# Mutating a minibinder against an SgcJ/EcaC family oxidoreductase

Target oxidoreductase: MSQRSKDEEAIKEILLSMARAWNAGDGAGYAAPFLDDANYISYDGQLAEGRQVIQDIHQMLFDGPLKGSKMDDQHHGDPKIHFLTDDSAVIISVGGVSFGESAETDPDRGSIVSLTAVRQGDTWKLASFQNTRRQAAYQH

Starting binder, 78 residues: MKLEELVEKAKEAFDKGESKLFEINDDNWLMIMKLNPKDPALYMALLSKRGIKLQARVYDEDELIEFAKEAYKEAESQ

Backbone model:
């Protein structure tokens, strides 16, 4: 397996591990792949700075309004991975999360997520995360 | 939770500089959060399972009380 293929696998595993943590209601697990000083921009435009803040906000959400929400934790969704250098990448992940009242994905509640990842030794970490909620077409 | 209790709890969190989530009713939560250490504002939001209903940046206790009252009114209208 090429180094590029190993790096792609590692990045995809980060996405799966975050989905598994989400499904477990585990704020610490969800935040674990982030750098200490990572930036997290939620779909509503709020900037959370630091892994600990990312953890705390998600734990609150998992204990309240996101209790019982699910992501697809079996499929990474074939993210678009653009390596900027051997040690840095931008990742675009589209529509892999179920929100709302059922286990099925709601097309009007999908997300486009942009992440920035850096390699530190043999480990990839997230430097940034930005979630944009997909909007319904003009047809409503 | 009743409005007076919600306001009292929100003021307590503000005075202690604590991030908290309070359940108003079955589908409404008031969140108070320090999102980053460099921002002097606290974030407050009215959340539901469907998303964010209201949000604001608040800088003092009067603004916090005003938001909590607005959030409570919105939560009761849903």

The binder's strands and loops meet three neighbouring parts of the target: a polar stretch from Y43 to E49, a helix presenting hydrophobic V53, I57 and M60, and a loop containing G64 and P65.

All structures and outcomes here come from computation rather than measurement. Each mutant is made from and compared with the reference, the best design so far.

## L47A

Q: Does binding get worse or better with L47A?

A: Most likely neither, by prediction. Leucine on the binder's third strand rests against target P65, which alanine only grazes. That contact appears dispensable, and the starting design remains the reference.

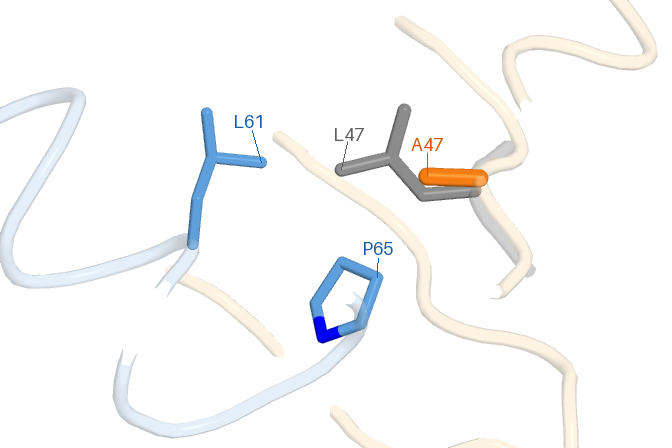
L47A beside target L61 and P65, with the old side chain gray, the new one orange and target residues blue. Only one of the repeated predictions is pictured each time, with dashes for its possible hydrogen bonds; some don't hold up in repeat predictions, and the text doesn't count them.

## M33L+Q55Y

Q: Is M33L+Q55Y favourable for binding?

A: It is predicted to be neutral. On the second strand, leucine keeps methionine's contacts with target I57 and M60 but loses V53 and D56. Tyrosine on the fourth strand gives up glutamine's hydrogen bond to target Q46. The remaining hydrophobic contact may be enough.

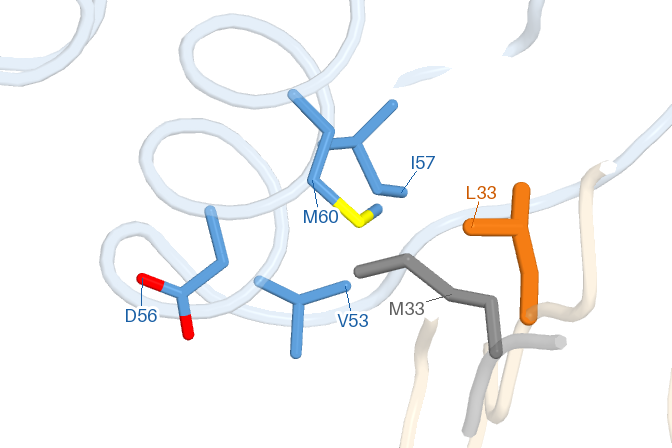
M33L beside target V53, D56, I57 and M60.

## L35Q+N36H

Q: Is L35Q+N36H a stronger binder than the reference?

A: No, it is predicted to be weaker. Binder L35, in a loop, lies against target Q46 and A48 and makes a backbone-to-backbone hydrogen bond with E49. Glutamine trades these for a hydrogen bond to target Q46. Histidine keeps asparagine's contact with target E49 and adds a hydrogen bond, so losing leucine is the likelier cause, though the pair cannot establish that.

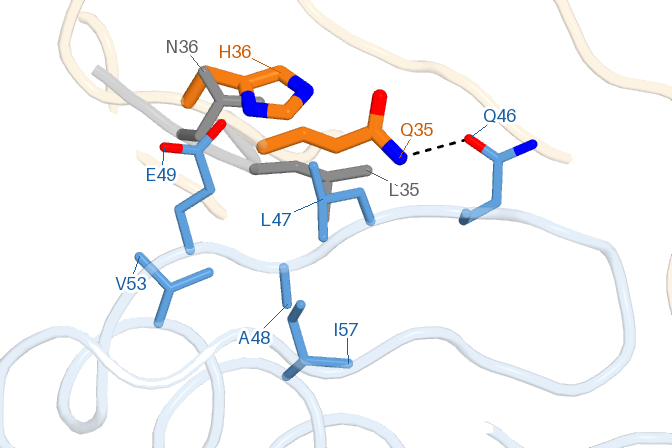
L35Q+N36H beside target Q46, L47, A48 and E49.

## K49L+I52E

Q: Would K49L+I52E help or hurt the interaction?

A: It is expected to hurt. Binder I52, on the fourth strand, touches target Y43 and D44 and hydrogen-bonds through its backbone to that tyrosine. Glutamate loses these contacts and brings negative charge near target D44. Repulsion is plausible, but K49L also loosens a loop contact with target P65.

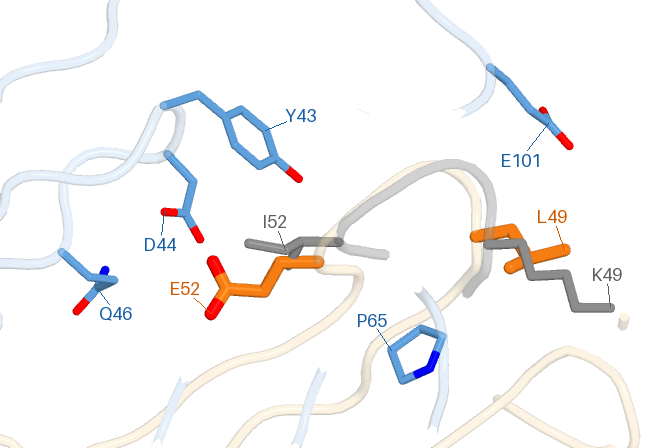
K49L+I52E with target Y43, D44, Q46 and P65.

## L35T

Q: Does L35T leave binding better or worse than the reference?

A: Worse, as modelled. Threonine only brushes target L47, E49 and V53, losing the packing against Q46 and A48 and the backbone bond to E49. This single mutation suggests that leucine's longer, nonpolar side chain seats the loop where the two backbones can pair.

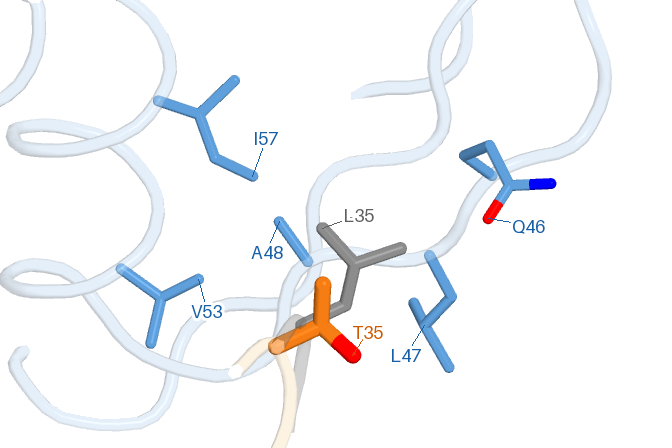
L35T beside target Q46, L47, A48 and V53.

## N36R

Q: Say we put N36R into the binder. Gain, loss or no real change?

A: A predicted gain. Asparagine in this loop simply touches target E49. Arginine keeps that contact, adds a salt bridge to it and reaches target L47. A long, positive side chain seems well suited to this acidic neighbour. N36R is carried forward in the new reference.

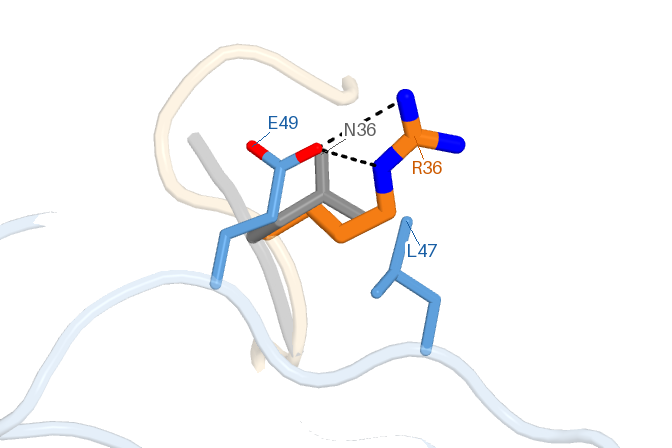
N36R beside target L47 and E49.

## L21V

Q: Does binding get worse or better with L21V?

A: Most likely worse, by prediction. Both side chains on the first strand touch target M60, and binder S19 now does too. The contacts do not explain the loss, although the shorter valine may fit less snugly.

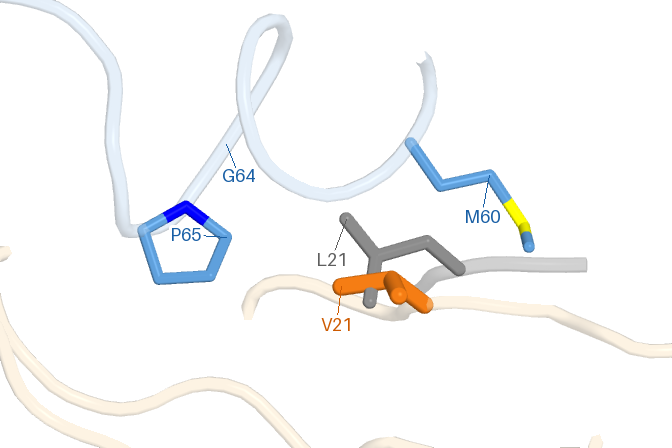
L21V with target M60, G64 and P65.

## W29Y

Q: Could you say whether W29Y is a favourable change?

A: It is computed to be neutral. Tyrosine on the second strand covers target G64 and P65 as tryptophan does. Aromatic rings often stack well against proline, and either ring seems to serve. The reference keeps tryptophan.

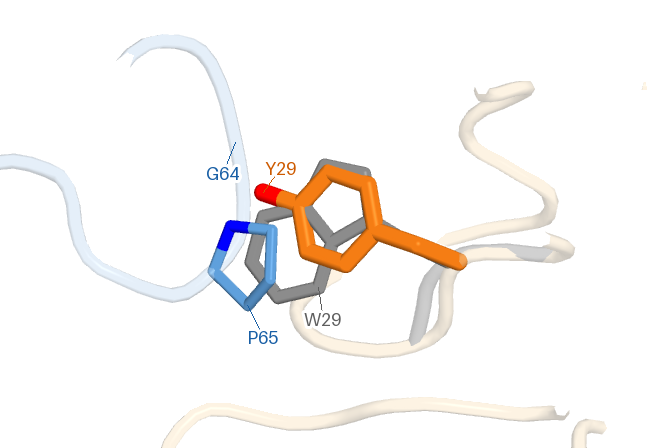
W29Y beside target G64 and P65.

## M33D+K34M

Q: Does M33D+K34M bind more strongly than the reference?

A: No, it is predicted to be far weaker. Binder M33 lies against target I57 and M60, whereas aspartate scarcely reaches I57. K34M removes a faint loop contact with target V53. The binder shifts, and its L35 loses both target Q46 and the backbone bond to E49. A charge facing the hydrophobic helix is a likely cause, though neither mutation is tested alone.

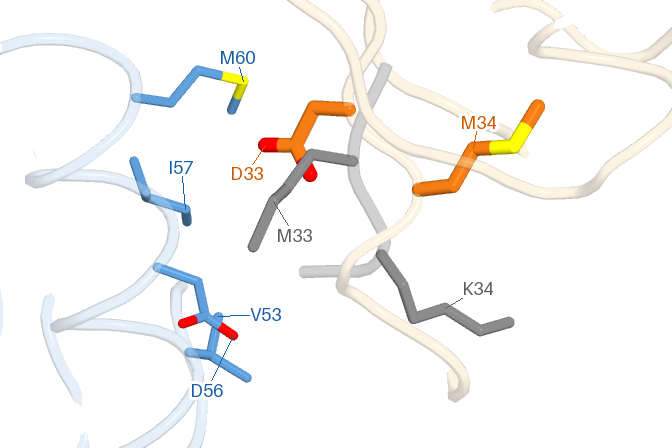
M33D+K34M beside target V53, D56, I57 and M60.

## W29I+K49T

Q: Would W29I+K49T help or hurt?

A: It hurts in the prediction. Isoleucine loses tryptophan's contact with target G64 and only skims P65, while threonine loses lysine's hold on P65. Uncovering this target loop probably matters, but either mutation could be responsible.

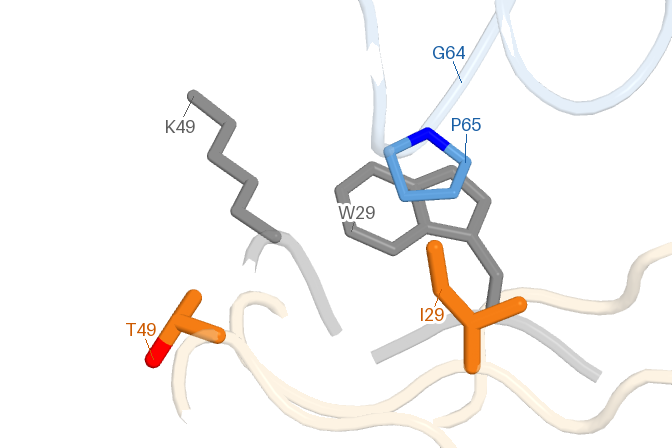
W29I+K49T beside target G64 and P65.

## L47M

Q: Does L47M leave binding better or worse?

A: Neither; predicted binding is about equal. Methionine touches target L61 in place of P65. Together with the alanine result, this suggests that binder position 47 accepts nonpolar side chains of different sizes.

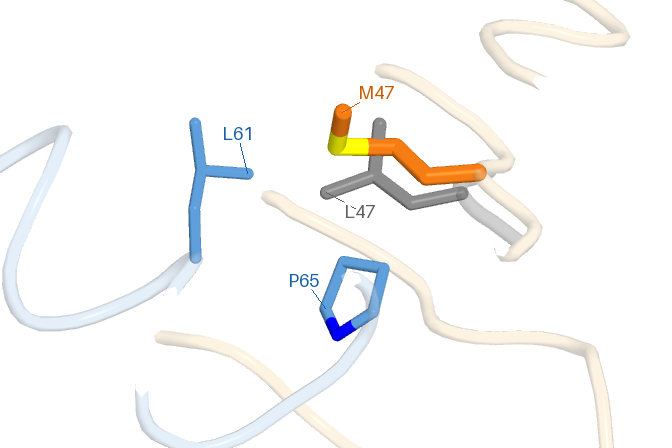
L47M beside target L61 and P65.

## R50E

Q: Say we introduce R50E. Gain, loss or no real change?

A: No real change is predicted. This loop arginine only grazes target S102, T105 and R133, and glutamate makes no lasting contact. The side chain is probably too loosely engaged for charge reversal to matter.

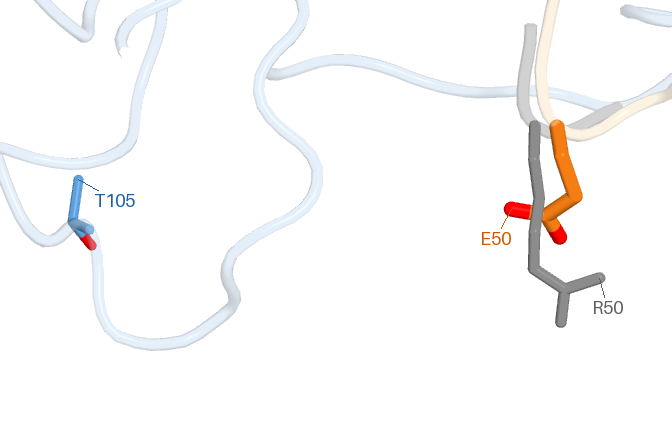
R50E with target T105.

## R50Y

Q: Does binding get worse or better with R50Y?

A: Most likely neither, as computed. Of arginine's faint contacts, tyrosine retains only target R133. A ring seems to offer no more here than either charge.

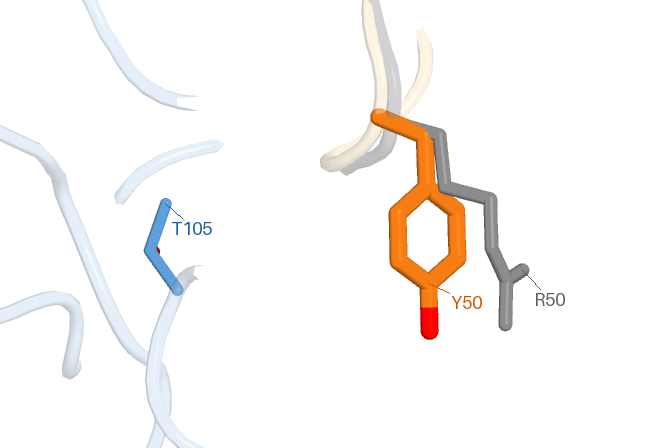
R50Y with target T105.

## M31V

Q: Is M31V favourable for binding?

A: It is expected to be neither favourable nor harmful. Binder M31, on the second strand, touches target I57 in the starting design but has no stable partner in the current reference. Valine has none either, so there is apparently little to lose.

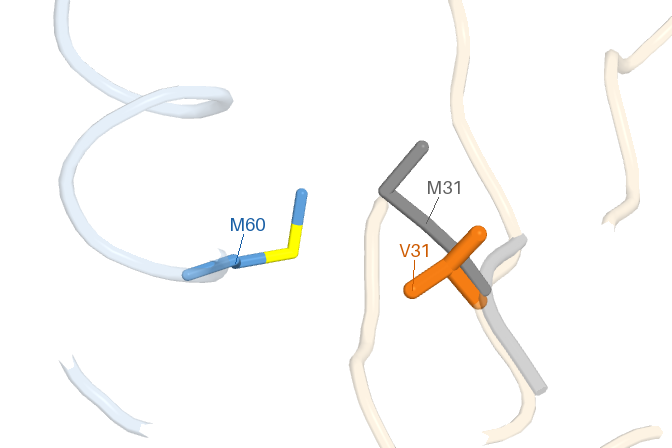
M31V with target M60.

## S19K

Q: Is S19K a stronger binder than the reference?

A: No, it is predicted to be equivalent. Serine in this loop hardly reaches target M60, while lysine lies against D56 and M60 and forms a salt bridge with D56. The added contacts do not explain the tie; perhaps the cost of ordering and desolvating lysine offsets them.

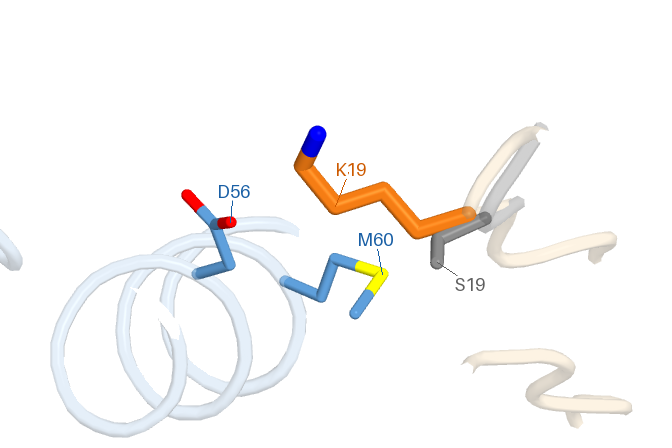
S19K beside target D56 and M60.

## M33Y+K69R

Q: Would M33Y+K69R help or hurt the interaction?

A: It is predicted to help. Tyrosine keeps methionine's contact with target I57, gives up M60, and both touches and hydrogen-bonds to Q46. Binder S19 and M31 now meet target M60, and binder Q55 hydrogen-bonds to target D44, although a few other contacts lapse.

A ring tipped with a hydroxyl plausibly suits this boundary between hydrophobic and polar surface. Position 69, on the binder's second helix, has no lasting target contact with either side chain, but its contribution cannot be excluded. Both mutations join the reference.

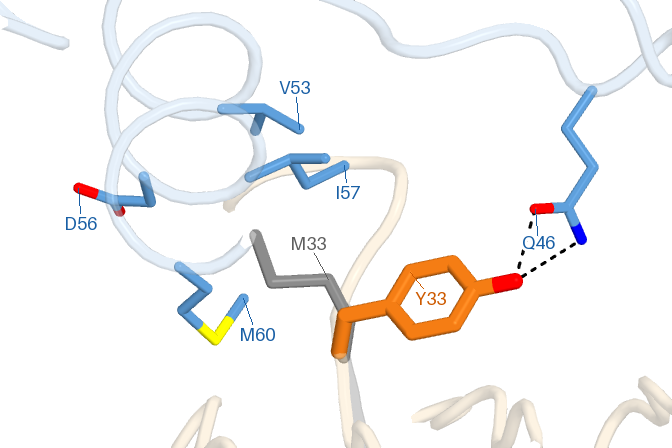
M33Y beside target Q46, V53, D56, I57 and M60.

## I52V

Q: Does I52V leave binding better or worse than the reference?

A: Neither; modelled binding looks about equal. Valine loses isoleucine's packing against target Y43 and D44 but keeps the backbone hydrogen bond to that tyrosine. Compared with the earlier glutamate mutant, this hints that keeping the bond and avoiding negative charge matter more than bulk.

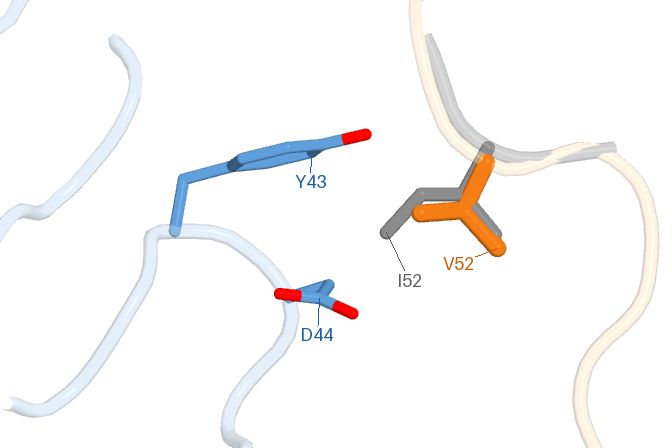
I52V beside target Y43 and D44.

## M31S+Y33E

Q: Say we make M31S+Y33E. Gain, loss or no real change?

A: A predicted loss. Binder M31 now rests on target M60 and L61, and serine loses both. Glutamate still touches target I57 but gives up tyrosine's packing and hydrogen bond with Q46. Binder Q55 also loses its bond to target D44. Both mutations remove hydrophobic surface facing the target helix, so either may contribute.

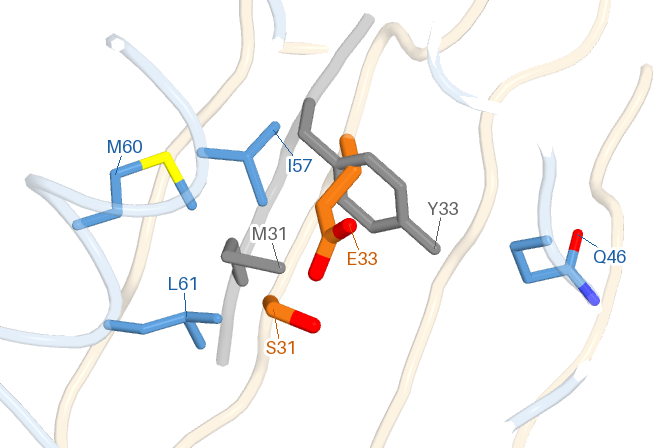
M31S+Y33E beside target Q46, I57, M60 and L61.

## M33Y+N36R+K69R

The best design overall carries M33Y+N36R+K69R. It is predicted to bind far better than the starting design, and its interface is modelled with confidence.

Final binder: MKLEELVEKAKEAFDKGESKLFEINDDNWLMIYKLRPKDPALYMALLSKRGIKLQARVYDEDELIEFAREAYKEAESQ

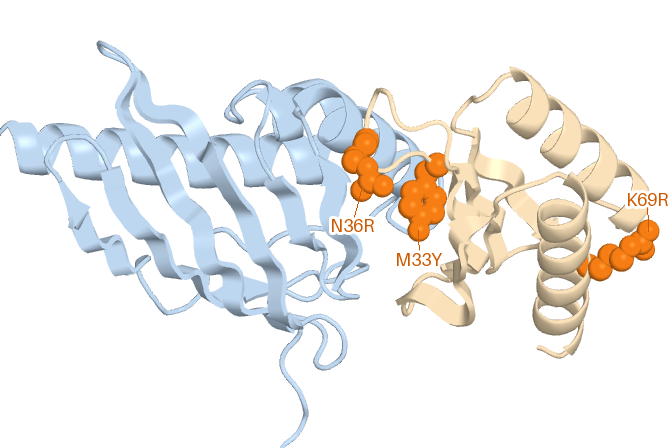
The final complex, with the target pale blue, the binder pale orange and the side chains of M33Y+N36R+K69R as orange spheres.

Along the target's polar stretch, the predictions favour leucine at binder position 35, with its backbone bonded to target E49, and arginine at 36 to pair with that glutamate. Binder position 52 takes isoleucine or valine, either preserving the backbone bond to target Y43.

Against the target helix, they favour leucine over valine at binder position 21 and a sizeable uncharged residue at 33, where the best design's tyrosine spans target I57 and Q46. Binder M31 adds hydrophobic contact in that design. Over target G64 and P65, either tryptophan or tyrosine serves at binder position 29. Binder positions 19, 47 and 50 tolerate the substitutions tried.

The predictions argue against polar replacements for binder L35. With less certainty, because the evidence comes from paired mutations, they also argue against acidic residues at binder positions 33 and 52, and against stripping the contacts around target P65.